A leucine at the end of a strand, just ahead of a loop that begins with proline, sat in the middle of the site examined here. The target was a polyketide cyclase/dehydrase from Dikarya, possibly a single domain of the protein, and the binder was a three-helix minibinder of 66 residues. All structures and binding effects came from computation, and none was measured.

Target sequence: MGVRIETTPIEINASPERVREVMLEFAKIPEWHQAQFKSLSVPSGKNAKDLVPGDKLDVSLSSGMSFSPTILENTPARLMWRGSLPFIFTGDHAFEFHPSEITPGSTRFAHYEDFSGILSFMMSAKSSSGASAIEGFDKFNKDLKERCESGV

Starting binder: DDFMEELARSFGPDQSSIRGYIDVIRYLIDYVASLAANGSPEEREELEEAAEELEELKEELEEELD

Predicted structure:
């Protein structure tokens, strides 16, 4: 019924709080990542850390796709939002910030998206669309790691 | 004809309008039918089932206009 696109979680040598802080600085994302997101902004003007379930984001992807997903969760452990064509194609996009079980003080960062709806099967990992999404998630993860681990 | 590009086109329309959403569905039915015509037997079956479900959704929404 549903399809999940995910990457293997990565280790980031920064605290979960720092990784989340970098992720939530939407206006600065273009300084370190240009491959997946063209822009993220909060149309209400609310600070990203204060977003609650039901709040909207404006997302512009480098692919040219623009949409206004709804926040589902914004906690110290997970940021999650939903973009939807009701019944047809829904994506729940998630970022997780967990303490590392390998390196004290570091983060285990997970990144995945759950697709549902009539056309969700088209995002399977073996499809060109699913493979492209996995590649985009991997690039984002690498860029986030480099940003968090740099001296800035 | 990338699937994500076709979806990007669909995310633009006003979805609060029943007529607008019907137009999105009609467009996606045509796209899915085109893919089915060129697919393997297994790909065609999934795409035809999806097109059928989209037709049913479209018909339900069209009843709301009547």
């Amino acid at each position: 019924m549903g399809v999940r696109i995910e990457t293997t979680p990565i280790e980031i040598n920064a605290s979960p709080e720092r990784v989340r802080e970098v992720m939530l600085e939407f206006a600065k994302i273009p300084e370190w990542h240009q491959a997946q997101f063209k822009s993220l902004s909060v149309p209400s003007g609310k600070n990203a850390k204060d977003l609650v379930p039901g709040d909207k984001l404006d997302v512009s992807l480098s692919s040219g796709m623009s949409f206004s997903p709804t926040i589902l969760e914004n906690t110290p452990a997970r940021l999650m939002w939903r973009g939807s064509l009701p019944f047809i194609f829904t994506g729940d996009h998630a970022f997780e910030f967990h303490p590392s079980e390998i390196t004290p003080g570091s983060t285990r960062f997970a990144h995945y998206e759950d697709f549902s709806g009539i056309l969700s099967f088209m995002m399977s990992a073996k499809s060109s669309s699913g493979a492209s999404a996995i590649e985009g998630f991997d690039k984002f993860n690498k860029d986030l790691k480099e940003r968090c681990e740099s001296g800035v | 004809d990338d699937f994500m590009e076709e979806l990007a086109r669909s995310f633009g329309p006003d979805q609060s309008s029943i007529r607008g959403y019907i137009d999105v569905i009609r467009y996606l039915i045509d796209y899915v039918a085109s893919l089915a015509a060129n697919g393997s037997p297994e790909e065609r079956e999934e795409l035809e089932e999806a097109a059928e479900e989209l037709e049913e959704l479209k018909e339900e929404l069209e009843e709301e206009l009547d």

That leucine, target L85, lay in a largely hydrophobic surface. Binder helix 1 covered it along with target M65, F67, F89 and M123. Helix 2 crossed target L85, P86, I88 and L119, and helix 3 met target F87, I88, I118 and F121. Each round edited the current lead, initially the starting binder, and was compared with it.

Round 1 introduced F3->E/F11->Q/L35->F. Binder F3 had rested against target F89, L119, M122 and M123, F11 against target F67, S84 and L85, and L35 had grazed target M122. According to the prediction, the edits made the binder far worse at holding the target. No reliable pose emerged. Replacing two aromatic rings with charged or polar groups probably deprived helix 1 of its hydrophobic footing, although the three edits were not separated.

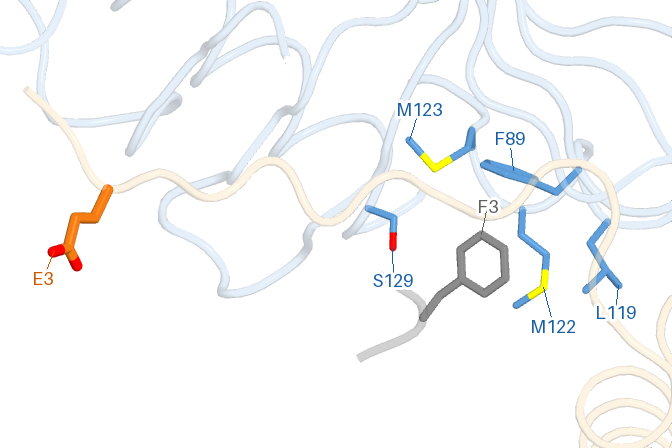
F3->E superimposed on the earlier pose near target F89, L119, M122 and M123, with the old side chain in gray, the new one in orange and target residues in blue. The close-ups each come from a single predicted structure, whose polar contacts are dashed; the text goes by what most predictions agree on, which may be fewer bonds.

Round 2 tested F3->H/Y21->V. Binder F3 occupied the patch just described, while Y21 lay against target L85, P86 and I88 and hydrogen-bonded to the P86 backbone. Engineered into the current lead, the pair greatly loosened predicted binding, and the binder could not be placed with confidence. Valine lacks tyrosine's reach and hydroxyl, and histidine is more polar than phenylalanine, so either edit could have been responsible.

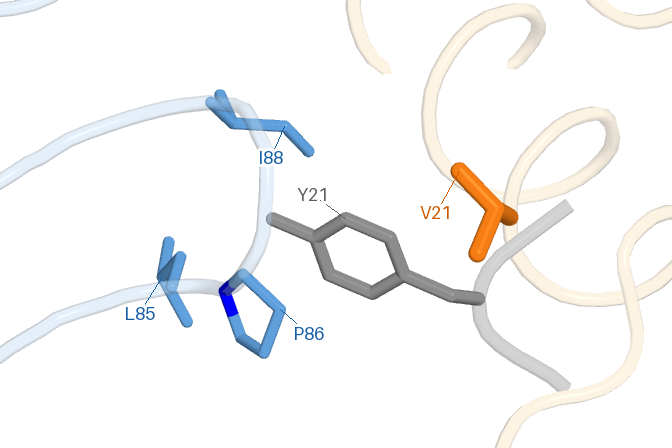
Y21->V beside target L85, P86 and I88.

Round 3 combined L7->R/A8->T/F11->I/L35->V. These binder positions had touched, in order, target F89, M65, the F67/S84/L85 patch and, faintly, M122. The computed consequence was severely weakened binding, with no dependable pose. Arginine brought a charge to a nonpolar contact, and the branched threonine, isoleucine and valine favor helices less than the residues they replaced. Both effects may have contributed.

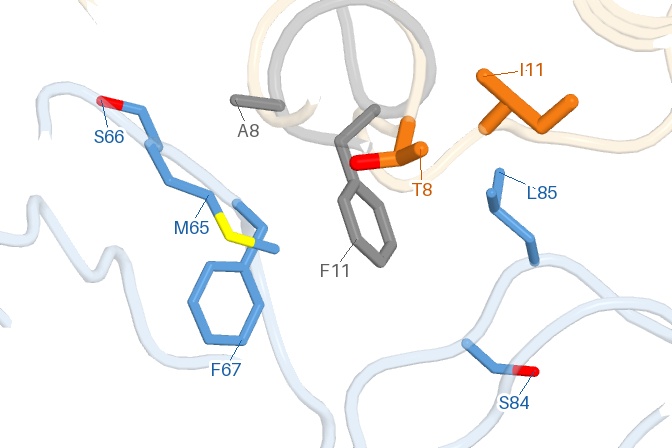
F11->I and A8->T superimposed on the earlier pose near target M65, F67, S84 and L85.

Round 4 examined E5->D/Q15->T/L28->F. Binder E5 had no lasting contact, Q15 touched target L85, and L28 touched target I88. Relative to the current lead, predicted affinity was neither appreciably raised nor lowered, so the edits were not kept. F28 met target L119 instead of I88, T15 only brushed target L85, and binder L57 lost target I88. Gains and losses may have cancelled.

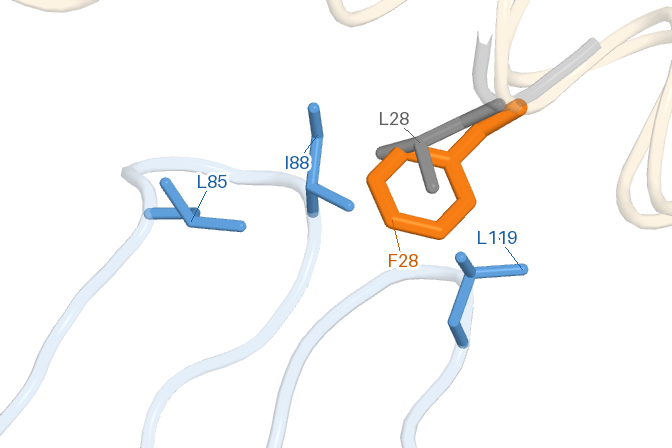
L28->F among target L85, I88 and L119.

Round 5 made I25->T/L28->F/E46->N. Binder I25 and L28 had both leaned on target I88, and E46 on target F121. In this variant the modelled hold on the target was stronger, and it became the current lead. F28 now spanned target L85 and L119, T25 drew back to a faint contact with I88, and N46 stayed on F121. Because L28->F had brought no gain in round 4, its partners evidently mattered. The smaller residue one turn away may have given the ring room, or removing a charge beside target F121 may have helped.

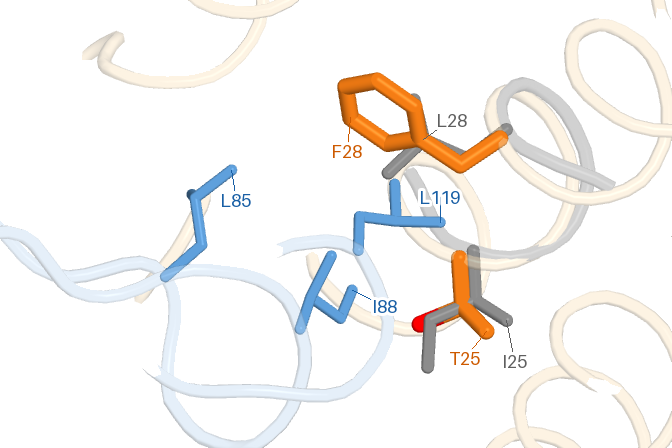
L28->F and I25->T with target L85, I88 and L119.

Round 6 introduced A8->Y/T25->Y, where binder A8 had touched target M65 and T25 had skimmed target I88. The predicted result for complex formation was a loss, and the lead was retained. Y8 reached target L61, M65 and F67, Y25 settled on target I88, and binder V32 gained target L119, but binder L57 lost target I88. The added bulk may have shifted the helices, so that broader local contact did not yield a better overall fit.

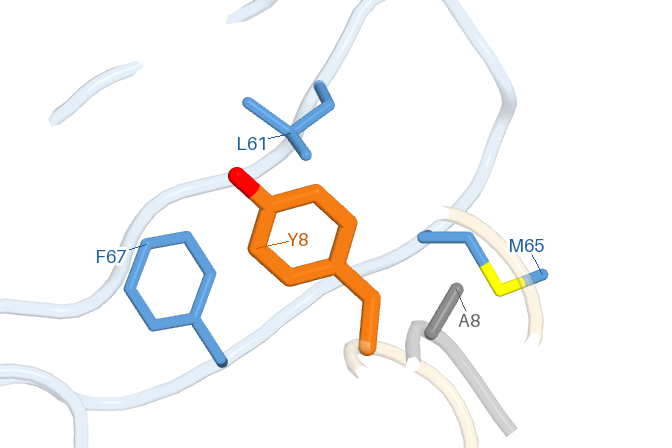
A8->Y with target L61, M65 and F67.

Round 7 tested E6->H/S10->A/E43->L/E52->R. Of these binder residues only S10, against target L85, had a persistent contact. By the prediction, the set made the binder better at holding the target, and all four edits were carried forward. A10 kept the L85 contact, L43 formed a new one with target F121, and H6 and R52 stayed clear. Alanine suits both a helix and a leucine neighbor, and L43 offered a nonpolar surface to an aromatic ring. The binder also became less negative, and no single cause was isolated.

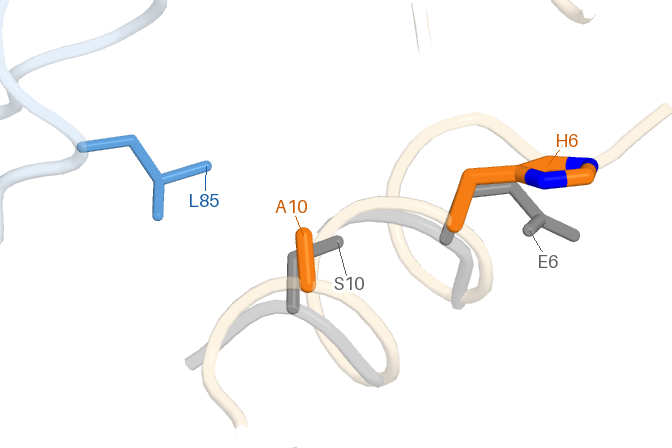
S10->A and E6->H near target L85.

Round 8 made Y27->D/L47->S. Binder Y27 had not steadily engaged the target, whereas L47 lay against target F121. Built into the current lead, the pair tightened predicted binding and was adopted. D27 made no lasting contact, and S47 only grazed F121. The contacts did not explain the gain, though they suggested that a large hydrophobic residue was dispensable at binder position 47.

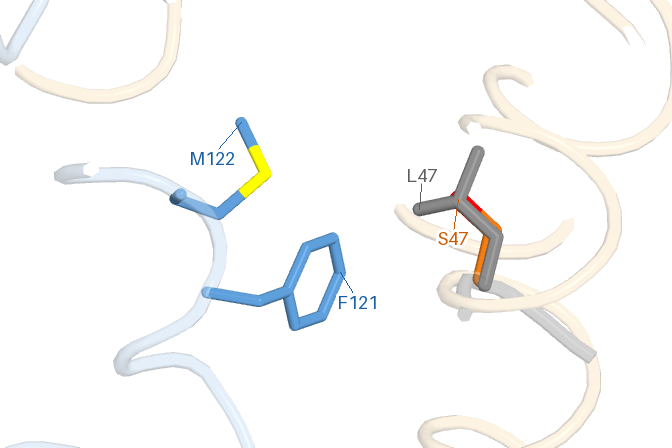
L47->S beside target F121 and M122.

Round 9 combined A8->S/E64->L. Binder A8 touched target M65, and E64 lay away from the interface. The computed consequence was essentially preserved binding, and the lead stayed as it was. S8 maintained the M65 contact and L64 found no partner. Serine was probably close enough to alanine in size to fit the same space.

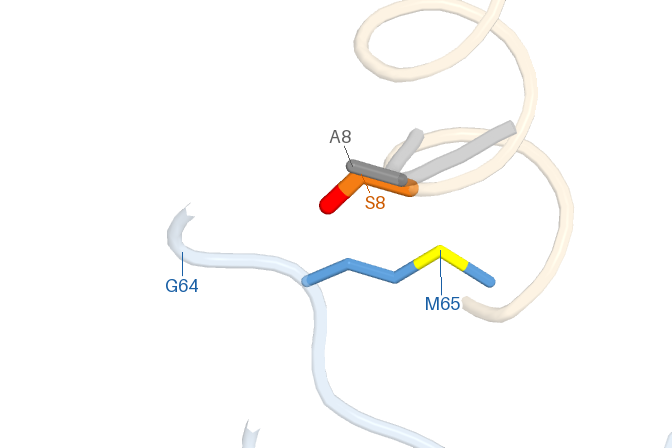
A8->S near target G64 and M65.

Round 10 examined E5->D/A8->S/R19->P. Only binder A8, on target M65, had a stable contact among the three. Predicted affinity was about level with that of the current lead, which was kept. S8 again met M65, while D5 and P19 remained off the target. Proline often disrupts helices, but position 19 lay near the start of helix 2, where it is more easily accommodated.

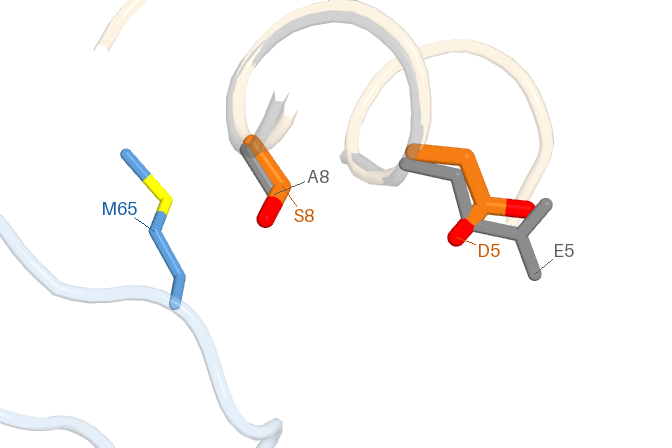
A8->S and E5->D near target M65.

Round 11 introduced Y21->H/Y31->R/N46->D/S47->A. In the lead, binder Y21 lay on target L85, P86 and I88 and hydrogen-bonded to the backbone of L85 and P86. Binder Y31 brushed target M122, N46 touched target F121, and S47 grazed it. The variant's modelled hold was far weaker. H21 lost the hydrogen bonds and only skimmed target P86, F87 and I88, and R31 left the target. D46 and A47 kept their predecessors' contacts, while binder L35 gained target F121 and F28 lost target L85. Histidine was probably too short to replace tyrosine, consistent with round 2, although the new charges may also have been costly.

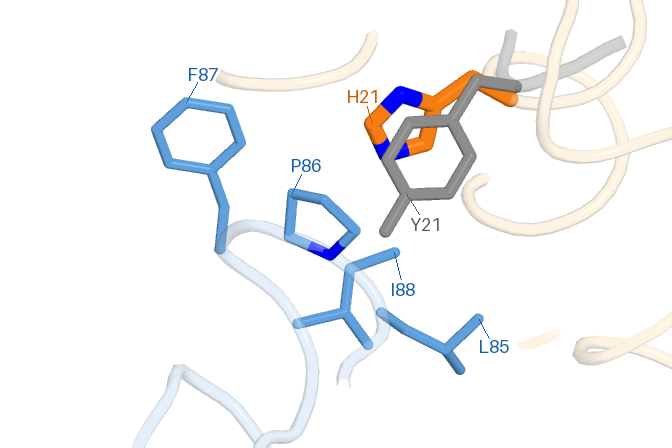
Y21->H with target L85, P86, F87 and I88.

Round 12 tested Y31->L/A50->L/L54->G/L57->I. Binder Y31 had brushed target M122, A50 had touched target F121, L54 target I88 and I118, and L57 target F87 and I88. The prediction for complex formation was a large loss, with no trustworthy pose. Glycine removed a hydrophobic side chain and likely destabilized helix 3, while leucine at position 50 may have crowded target F121.

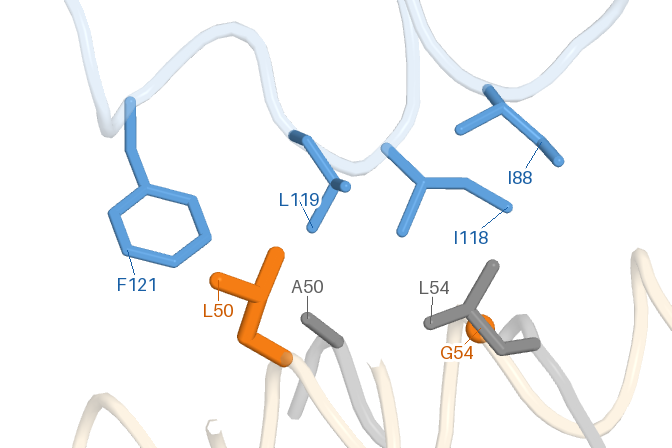
A50->L and L54->G superimposed on the earlier pose near target I88, I118, L119 and F121.

Round 13 made D1->E/Q15->T/R19->P. Binder Q15, in a loop, had lightly touched target S84, L85 and P86, and the other two had no regular partner. According to the prediction, the binder was no better or worse at holding the target, and the edits were dropped. None of the new residues made a sustained contact, which suggested that the glutamine had contributed little.

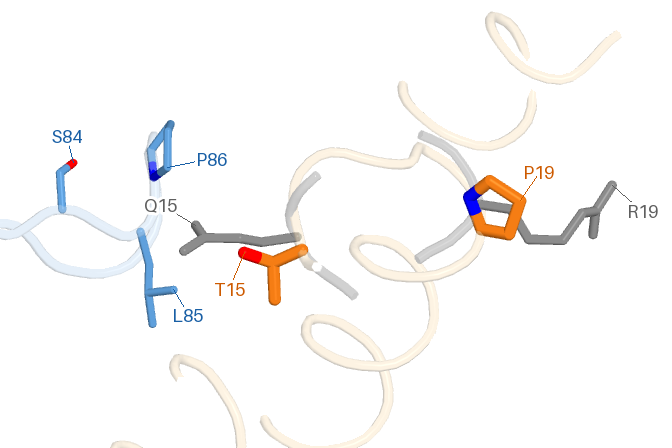
Q15->T and R19->P near target S84, L85 and P86.

Round 14 combined Q15->H/L43->I/E53->Y/L54->W. Binder Q15 had skimmed target S84, L85 and P86, and L43 by now only grazed target F121. Binder E53 lay on target I118, and L54 on target I88 and I118. Placed in the current lead, the edits drastically loosened predicted binding, and no credible pose was found. Two large aromatics may have overfilled the space near target I118. Together with round 12, this suggested that position 54 needed a medium-sized side chain, though neither round isolated it.

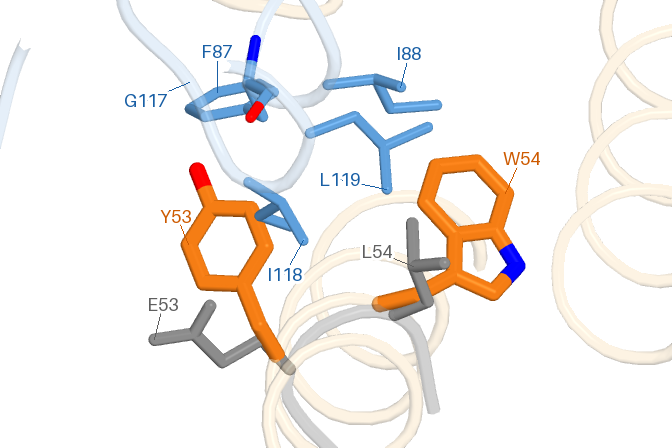
L54->W and E53->Y superimposed on the earlier pose near target F87, I88, I118 and L119.

Round 15 examined L7->F/L57->M. Binder L7 sat against target M65 and F89, and L57 against target F87 and I88. The computed consequence was much weaker binding. Both replacements kept those partners, and F7 added target L85, but binder F11 lost target S84 and Y21 no longer rested on target P86. The larger ring may have displaced these neighboring aromatics, although a cost from the more flexible methionine could not be excluded.

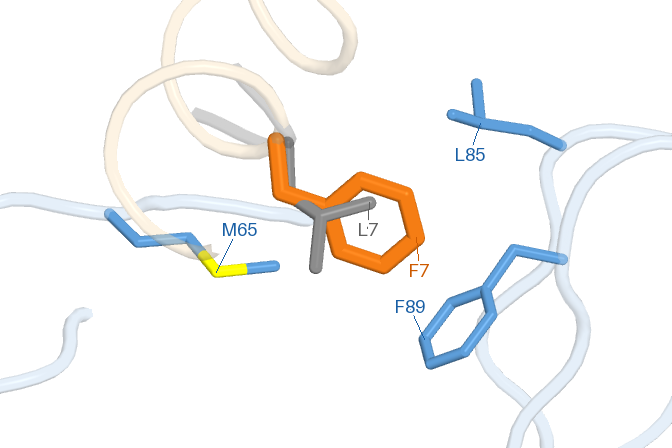
L7->F among target M65, L85 and F89.

Round 16 introduced F3->L/A10->G/F11->N/L57->Q. Binder F3 touched target F89, L119, M122 and M123, and A10 touched target L85. Binder F11 covered target M65, F67 and G83 through L85, and L57 met target F87 and I88. Relative to the current lead, predicted affinity was sharply lowered. L3 no longer reached target L119, G10 and N11 made only glancing contacts, and both Q57 and binder L54 lost target I88. Binder Y21 lost its hydrogen bond to target L85. New contacts of binder Y21 and T25 with target F87, and Y31 with target M122, did not compensate. Smaller or more polar side chains probably left too much hydrophobic surface uncovered.

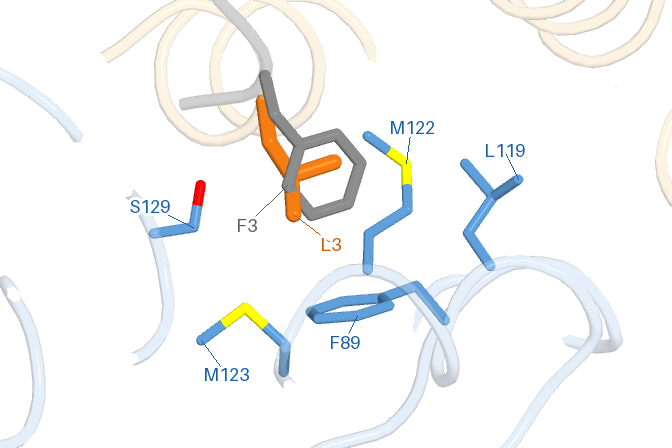
F3->L with target F89, L119, M122 and M123.

Round 17 tested A8->S/Q15->T/E53->Q. Binder A8 touched target M65, Q15 brushed target S84 through P86, and E53 lay on target I118. In this variant the modelled hold was essentially unchanged, and the lead was retained. S8 and Q53 kept the same partners, T15 moved out of contact, and binder Y31 settled against target M122. Position 53 apparently relied on the nonpolar stem of its side chain more than on its charge.

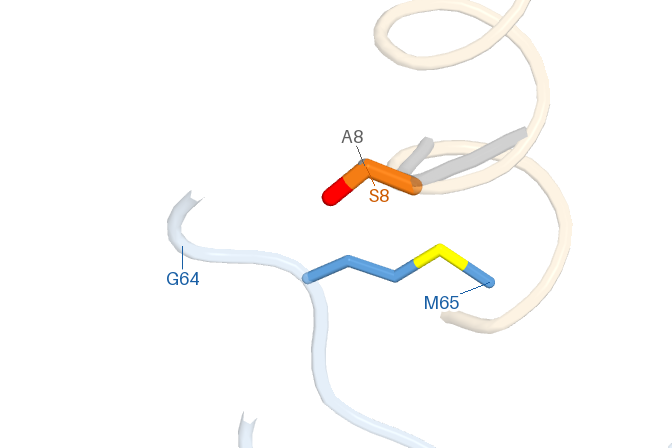
A8->S beside target G64 and M65.

The best design overall was the lead from round 8, carrying E6->H/S10->A/I25->T/Y27->D/L28->F/E43->L/E46->N/L47->S/E52->R. It was predicted to bind far better than the starting binder, with a confidently modelled interface.

Final binder: DDFMEHLARAFGPDQSSIRGYIDVTRDFIDYVASLAANGSPELRENSEEAARELEELKEELEEELD

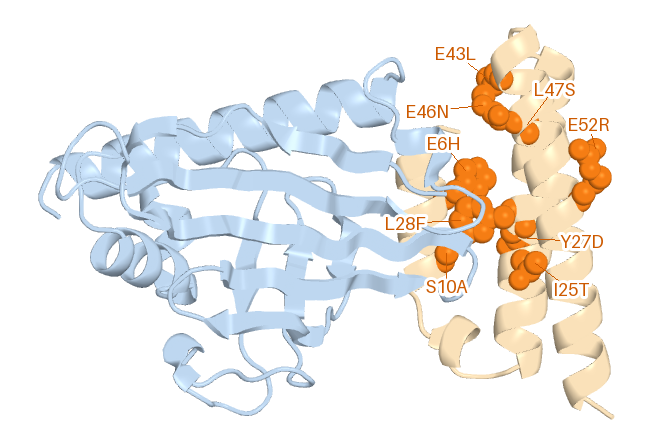
The final complex, with the target in pale blue, the binder in pale orange and side chains that differ from the start as orange spheres.

Since every round changed several residues, preferences at single positions remained inferences. The predictions favored a binder that covered this hydrophobic surface with closely fitted side chains. On helix 1, that meant phenylalanine at position 3 for target F89, L119, M122 and M123, phenylalanine at 11 for target M65, F67 and L85, leucine at 7, and small residues at 8 and 10. On helix 2, they favored tyrosine at 21, able to reach the backbone of target L85 and P86, and phenylalanine at 28 bridging target L85, I88 and L119, accompanied by threonine at 25. On helix 3, they favored leucines at 54 and 57 around target I88, with small, uncharged residues at 46, 47 and 50 beside target F121. Binder positions 1, 5, 15, 19 and 64 tolerated the substitutions made in otherwise conservative variants. The predictions disfavored charged or polar replacements at the hydrophobic anchors, glycine in the contacting helices, and extra bulk at binder positions 7, 8 and 54, even where it reached more of the target.